# A nanobody against a Chryseobacterium bacteriocin biosynthesis protein

The surface this nanobody covers is mostly helical and rich in glutamates, with a proline and a tyrosine forming a less polar patch among them. It belongs to a thiopeptide-type bacteriocin biosynthesis protein from an unclassified Chryseobacterium, possibly a single domain of it. All structures and binding effects here are computed, and none is measured.

Target: MKRKFIPGSEWLYLKIYTGVKTADLILEEAVQPLVEYLQENNYISKWFFIRYNDPKPHLRVRFRLNNINDYDKILNKINESLKEYIESDEISNIVIDTYNREIERYGENTIEEAETLFCINSEFTLQCVHYDDEEKIIVSLFYIDEVLSKLNLSTEEKLNWIKDFNIAFK

Starting nanobody: QVQLQESGGGLVQPGGSLRLSCAASGSISSFHRLGWYRQAPGKQRELVAAIYRRGTALYADSVKGRFTISRDNAKNTVYLQMNSLKPEDTAVYYCTAKKGPGGPQYWGQGTQVTVSS

In silico complex, binder last:
Amino acid sequence: MKRKFIPGSEWLYLKIYTGVKTADLILEEAVQPLVEYLQENNYISKWFFIRYNDPKPHLRVRFRLNNINDYDKILNKINESLKEYIESDEISNIVIDTYNREIERYGENTIEEAETLFCINSEFTLQCVHYDDEEKIIVSLFYIDEVLSKLNLSTEEKLNWIKDFNIAFK
Amino acid sequence: QVQLQESGGGLVQPGGSLRLSCAASGSISSFHRLGWYRQAPGKQRELVAAIYRRGTALYADSVKGRFTISRDNAKNTVYLQMNSLKPEDTAVYYCTAKKGPGGPQYWGQGTQVTVSS
Repeated sequence: MKRKFIPGSEWLYLKIYTGVKTADLILEEAVQPLVEYLQENNYISKWFFIRYNDPKPHLRVRFRLNNINDYDKILNKINESLKEYIESDEISNIVIDTYNREIERYGENTIEEAETLFCINSEFTLQCVHYDDEEKIIVSLFYIDEVLSKLNLSTEEKLNWIKDFNIAFK
Repeated sequence: QVQLQESGGGLVQPGGSLRLSCAASGSISSFHRLGWYRQAPGKQRELVAAIYRRGTALYADSVKGRFTISRDNAKNTVYLQMNSLKPEDTAVYYCTAKKGPGGPQYWGQGTQVTVSS
């Protein structure tokens, strides 16, 4: 089982440095269209994002490639999607980094299932950008309960998933 | 339900230009995505171009630099400007709209574009 994914390998890890308020704009206007394009062309099988603040606010976006030979095409689409926000200074910096799987936290035999859950969470979070706060809570609770029930996760795994979901909503 | 009507298709020589229009039956300003797909005989329907609510445009590699998608919210119309047309661009072009990210996708009836000498 592979732990580290350098640039040019099976996972593309993108950090987008942008302010907290601007992050929702970037997710709606750039990330969501990019993901839809990549999915429709079968470039990716999974993706997920989290919001992170250290050392500065940024989005961490990871894409699982179906074919590593498409890496350059995917980078070109990322550039096209983000160029306007770089020029406007809404995005201050973009980094391509190595994805290190947290095997110690999610388990060697369960990390790929965890990545699937991260993907489901990210898809749902993007849909919720269009809902008000009450709608987000209600729909999120149904989605969490159904997914966790179907995946038969341990109590600890469910708690970790819920924690990560709450962070993505913030 | 939104209705979409395409226009502007036709016969054009290689290297020529066409502008396709798609009129929507209602306001398009809040639509998540508007776009154009095409289907050539014997081939699968493919995305040509899409434009998102806040203006992001994405293109298939085969048309990038030659085609431009745009929208006019005041006229509830989306456009596809097709320049430097090639015989391989011959297809039925379909206008499409998606009101929300998880919502249904609506389709026009299509307009024929033929690029031939």

Residues are numbered sequentially along each chain, without an antibody numbering scheme. Every edit is to the nanobody, and each variant is compared with the baseline, the best design so far.

## The CDR2 and CDR3 loops

What does R54K, in CDR2, do to the starting design?

Prediction: R54K leaves binding about level, and the baseline stays. The arginine forms salt bridges with target E28 and E29, whereas lysine only rests against E29. These particular bridges seem to add little.

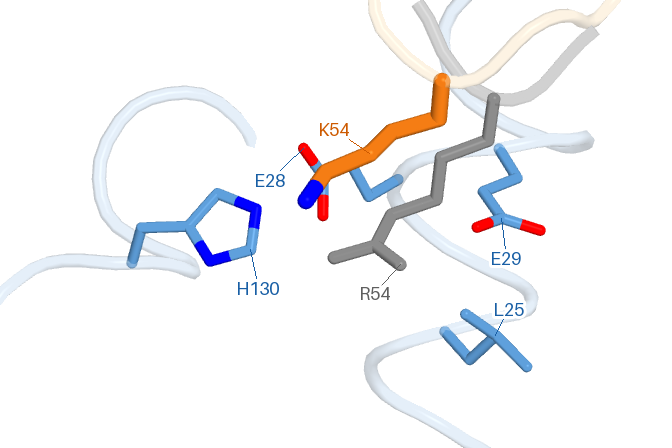
R54K near target E28 and E29, with the old side chain gray, the new one orange and target residues blue. These views use one predicted model apiece and draw its polar contacts as dashes; the text follows the consensus of the predictions, so the two can differ.

How does P101L, in CDR3, fare?

Prediction: P101L comes out far behind. The proline lies against target Q32 and H130, but with leucine the nanobody cannot be placed reliably. Leucine may lack the ring's hold on the loop shape while offering this polar site nothing in return.

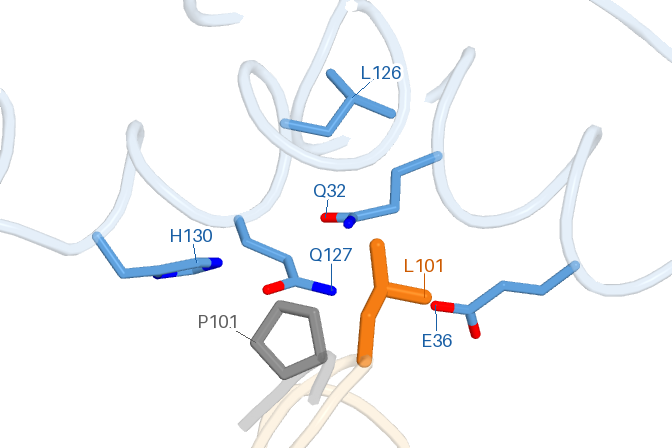
P101L laid onto the earlier pose, near target Q32 and H130.

What follows from T56Y and L58Q together in CDR2?

Prediction: The pair is a large predicted loss. In the baseline, T56 hydrogen-bonds to the backbone of target E29, and L58 covers target P33 and Y37. The variant has no dependable pose. Either added bulk at 56 or polarity at 58 could be responsible.

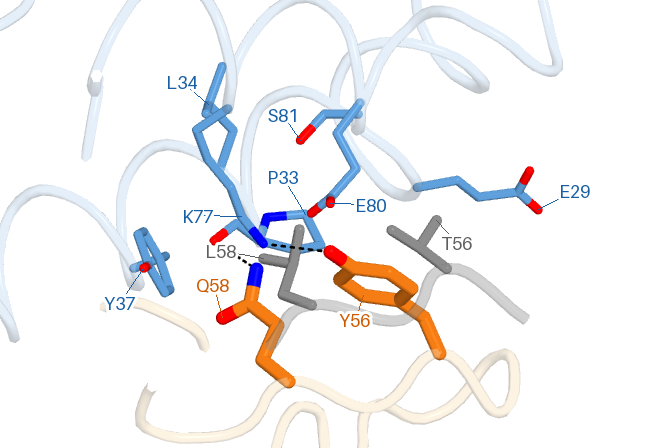
T56Y and L58Q near target E29, P33 and Y37.

What if Y59R, in CDR2, accompanies P101L?

Prediction: This variant is predicted to bind much worse. Its placement is uncertain, leaving neither Y59's backbone hydrogen bond to target K77 nor P101's contacts assured. P101L does badly alone, so little can be concluded about Y59R.

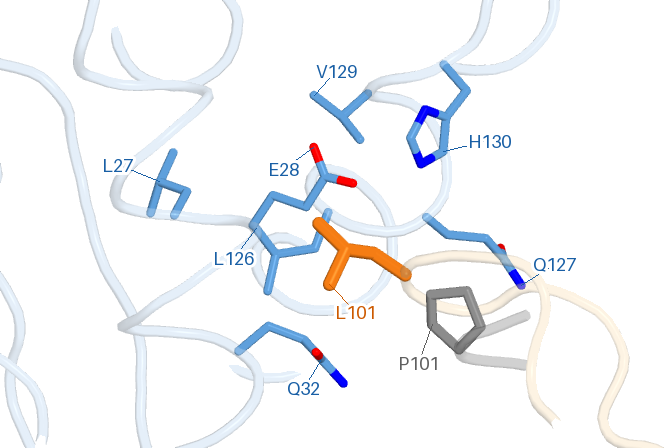
P101L near target Q32, L126, Q127 and H130.

How do R53K and L58P, both in CDR2, compare with the baseline?

Prediction: They are predicted to destabilize the complex severely. R53 normally pairs with target E28 and L58 covers the nonpolar patch, but no clear arrangement emerges here. Lysine keeps the charge with shorter reach, and proline may distort the backbone. Their effects cannot be separated.

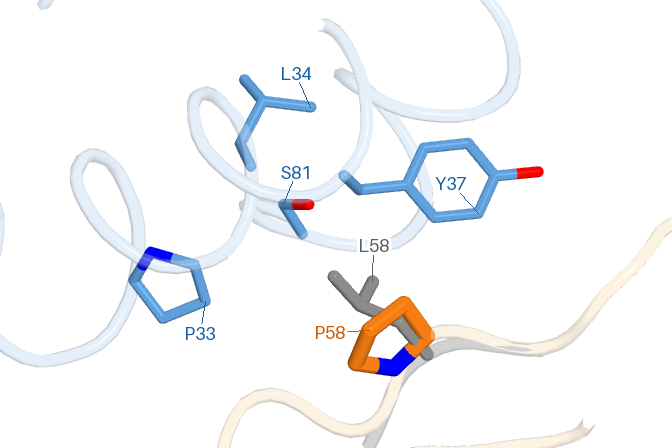
L58P laid onto the earlier pose, near target P33 and Y37.

What is the effect of Y52S with T56L in CDR2?

Prediction: The result is a far poorer predicted binder, without a trustworthy pose. Y52 lies against target P33 and E36 and hydrogen-bonds to E36. Serine gives up the ring's broad surface, and leucine lacks the hydroxyl that T56 can offer the backbone of target E29. Either may matter.

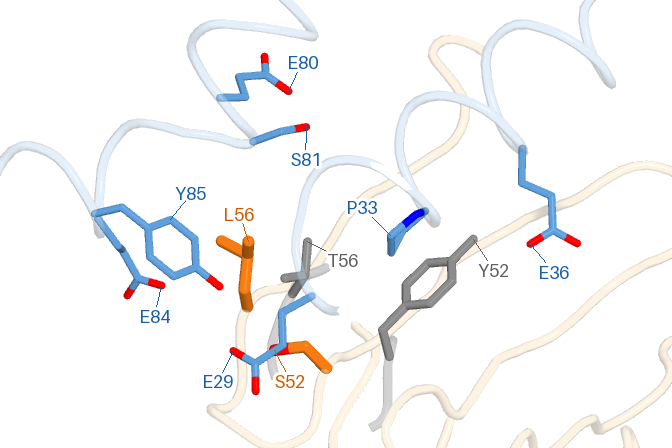
Y52S and T56L near target E29, P33 and E36.

## CDR3 and the end of CDR2

What happens with Y59K and P101R together?

Prediction: The pair comes out ahead and becomes the baseline. K59 keeps the backbone hydrogen bond to target K77. R101 trades proline's contact with target H130 for salt bridges to E36 and E123, hydrogen-bonds to Q32, and lies along Q32, E36, L126 and Q127. The gain comes although nanobody D61 now sits near the like-charged target E80. A long cation suits these acids, but neither edit is tested alone, so the credit stays with the pair.

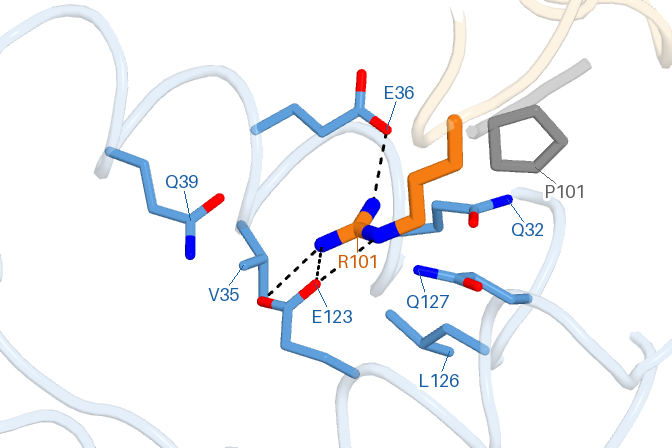
P101R among target Q32, E36, E123, L126 and Q127.

How does R101G change this baseline?

Prediction: R101G brings a large predicted loss, and the binding arrangement becomes unclear. Glycine has no side chain to reach target E36 and E123, and it may also loosen the loop. Arginine appears important here, though this does not measure its advantage over proline.

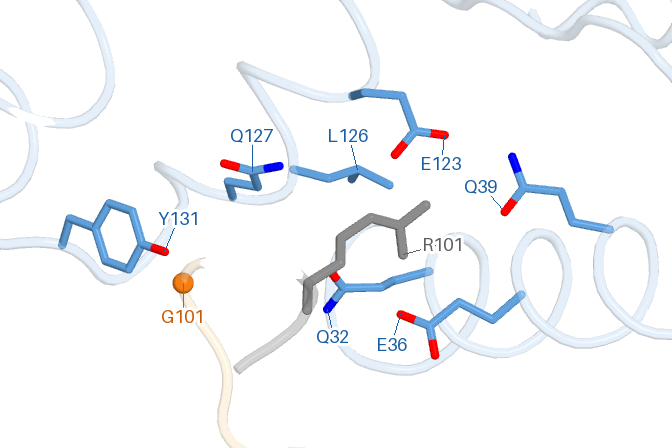
R101G laid onto the earlier pose, near target Q32, E36 and E123.

## CDR2 along the target helix

How do Y52M and L58E fare as a pair?

Prediction: They fall well behind, with no reliable placement. The baseline side chains both touch target P33, with Y52 also meeting E36 and L58 meeting Y37. Methionine lacks a flat ring, and glutamate brings negative charge to a nonpolar patch on an acidic face. Both are plausible costs.

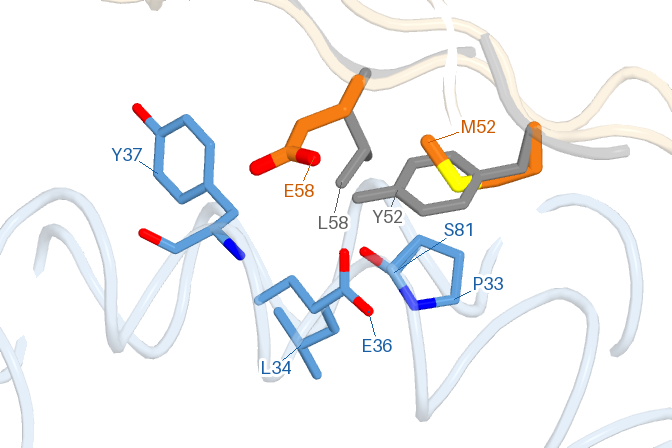
Y52M and L58E laid onto the earlier pose, near target P33, E36 and Y37.

What about R54V with L58Y?

Prediction: This variant is predicted to bind far worse, and its pose is unresolved. Valine cannot reproduce R54's salt bridges to target E28 and E29, although lysine loses them at little cost. Losing the charge altogether could matter, as could crowding target P33 and Y37 with tyrosine.

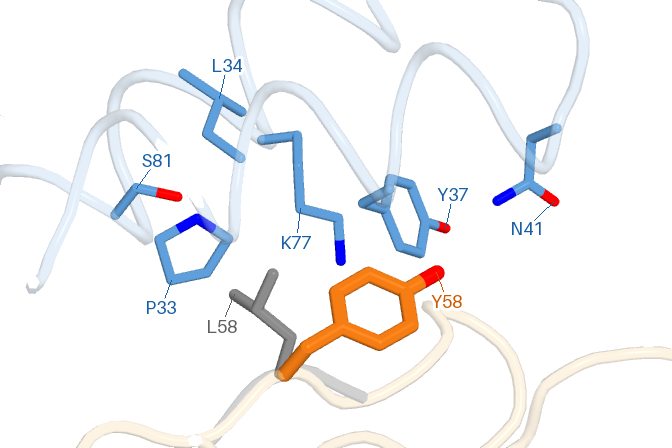
L58Y laid onto the earlier pose, near target P33 and Y37.

## CDR1 and the nonpolar patch

What does H32R, in CDR1, do?

Prediction: H32R is a much poorer predicted binder. Histidine sits against target Q32 and E36 and hydrogen-bonds to E36. Arginine touches and hydrogen-bonds to Q32 and forms a salt bridge with E36, but loses the close fit against E36, while nanobody R54 loses its fit against target E28. These shifts do not readily explain so large a loss. Histidine's compact ring may simply fit better.

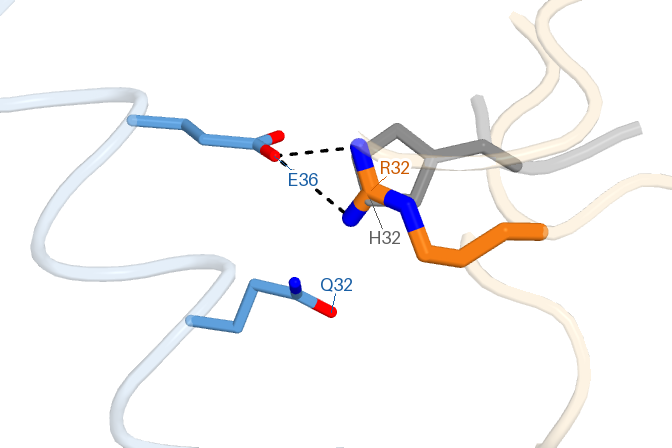
H32R beside target Q32 and E36.

How does Y52F, in CDR2, compare?

Prediction: Y52F is predicted to bind better and is carried forward. Phenylalanine keeps the ring against target P33 and E36 and gives up the hydrogen bond to E36. The ring seems to be the useful part, and the hydroxyl may not repay the cost of shedding its water.

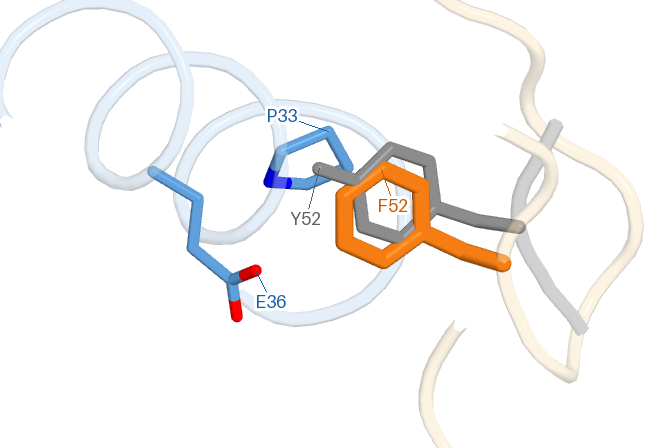
Y52F beside target P33 and E36.

What is the effect of L58V alone?

Prediction: L58V is predicted to destabilize the complex greatly. Leucine's contact with target P33 and Y37 gives way to an uncertain pose. Valine is also nonpolar but is one carbon smaller, so it may fail to fill the space.

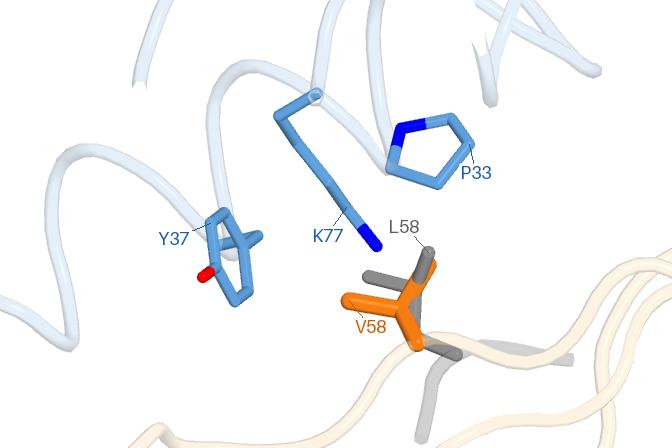
L58V near target P33 and Y37.

How does H32R behave with F52 in place?

Prediction: H32R again comes out far behind. This time no credible pose replaces histidine's contacts with target Q32 and E36. Losses on both backgrounds suggest that a nearby acid is not enough to make a site suit arginine.

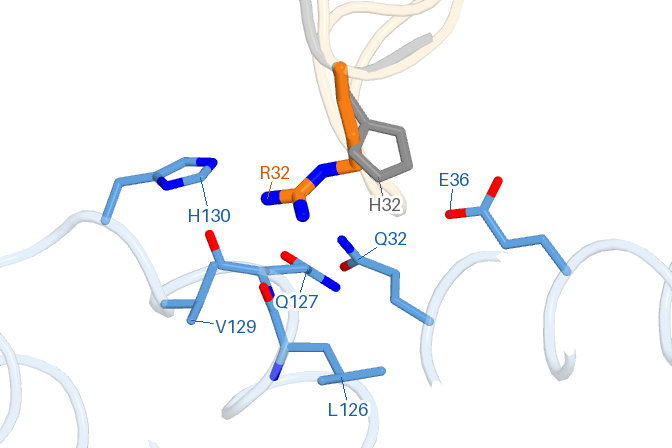
H32R laid onto the earlier pose, near target Q32 and E36.

What does L58I do?

Prediction: L58I gives a predicted gain and joins the baseline. Isoleucine covers target P33 and Y37 as leucine does, and nanobody R33 now also leans against target E40. Isoleucine keeps leucine's size but branches as valine does, which suggests that volume is needed and that shape refines the fit.

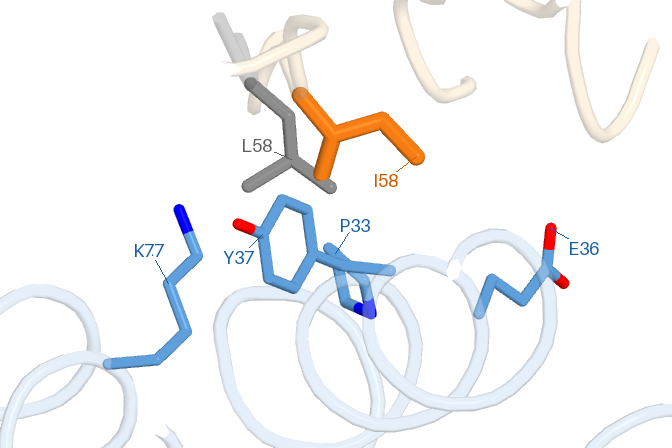
L58I beside target P33 and Y37.

## Around the target's glutamates

What follows from F52R with T56N in CDR2?

Prediction: The pair is predicted to bind much worse and cannot be placed with confidence. In the baseline, F52 lies against target P33 and E36, while T56 touches P33 and hydrogen-bonds to the backbone of E29. Both replacements are more polar and may suit the proline poorly, but neither is isolated.

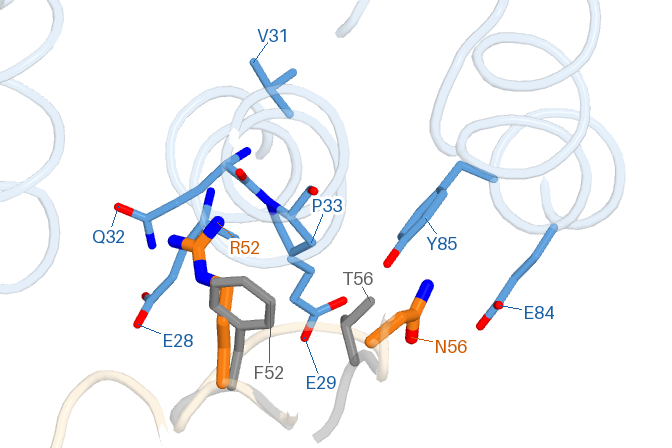
F52R and T56N laid onto the earlier pose, near target E29 and P33.

How does R33H, in CDR1, fare?

Prediction: R33H is a large predicted loss, leaving the pose in doubt. Arginine forms salt bridges with target E36 and E40 and rests against E40. Histidine is shorter and mostly uncharged at neutral pH, so it probably cannot hold these acids.

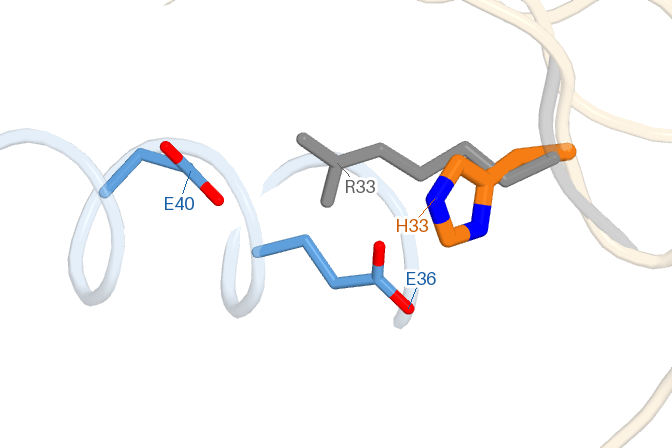
R33H laid onto the earlier pose, near target E36 and E40.

## The whole interface

The best design carries Y52F, L58I, Y59K and P101R. It is a far better predicted binder than the start, and its interface is modelled with confidence.

Best design: QVQLQESGGGLVQPGGSLRLSCAASGSISSFHRLGWYRQAPGKQRELVAAIFRRGTAIKADSVKGRFTISRDNAKNTVYLQMNSLKPEDTAVYYCTAKKGRGGPQYWGQGTQVTVSS

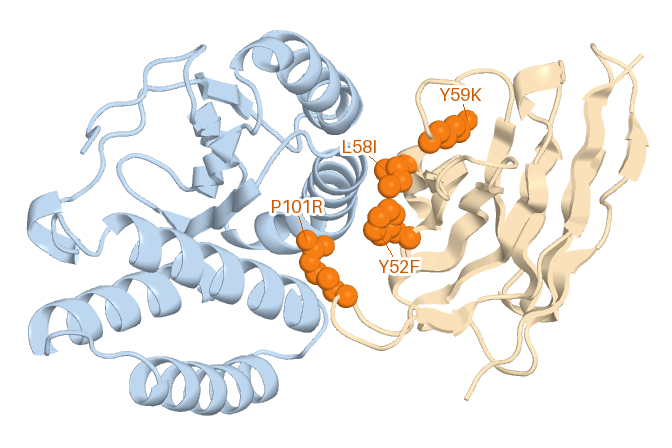
The final complex, with the target pale blue, the nanobody pale orange and side chains that differ from the start as orange spheres.

The predictions favor long positive side chains at particular sites among the target's acids. Nanobody R33 spans target E36 and E40, and R101 spans target E36 and E123. Nanobody R53 and R54 pair with target E28 and E29, although lysine does about as well at 54. At nanobody position 32, histidine is favored over arginine.

Over target P33 and Y37, the predictions favor nonpolar side chains of the right size, with phenylalanine at nanobody position 52 and isoleucine at 58. Nanobody T56 borders this patch, but it is only edited in pairs, so its own importance is uncertain. The same holds for R53 and position 59. The framework adds untested support, with nanobody Y37 and L47 meeting target E40, D61 meeting target Y37, and K64 meeting target E80.

The clearest nanobody edits to avoid are arginine at 32, histidine at 33, valine at 58, and leucine or glycine at 101. Paired edits also caution against losing the ring at 52 or putting a polar residue, proline or tyrosine at 58.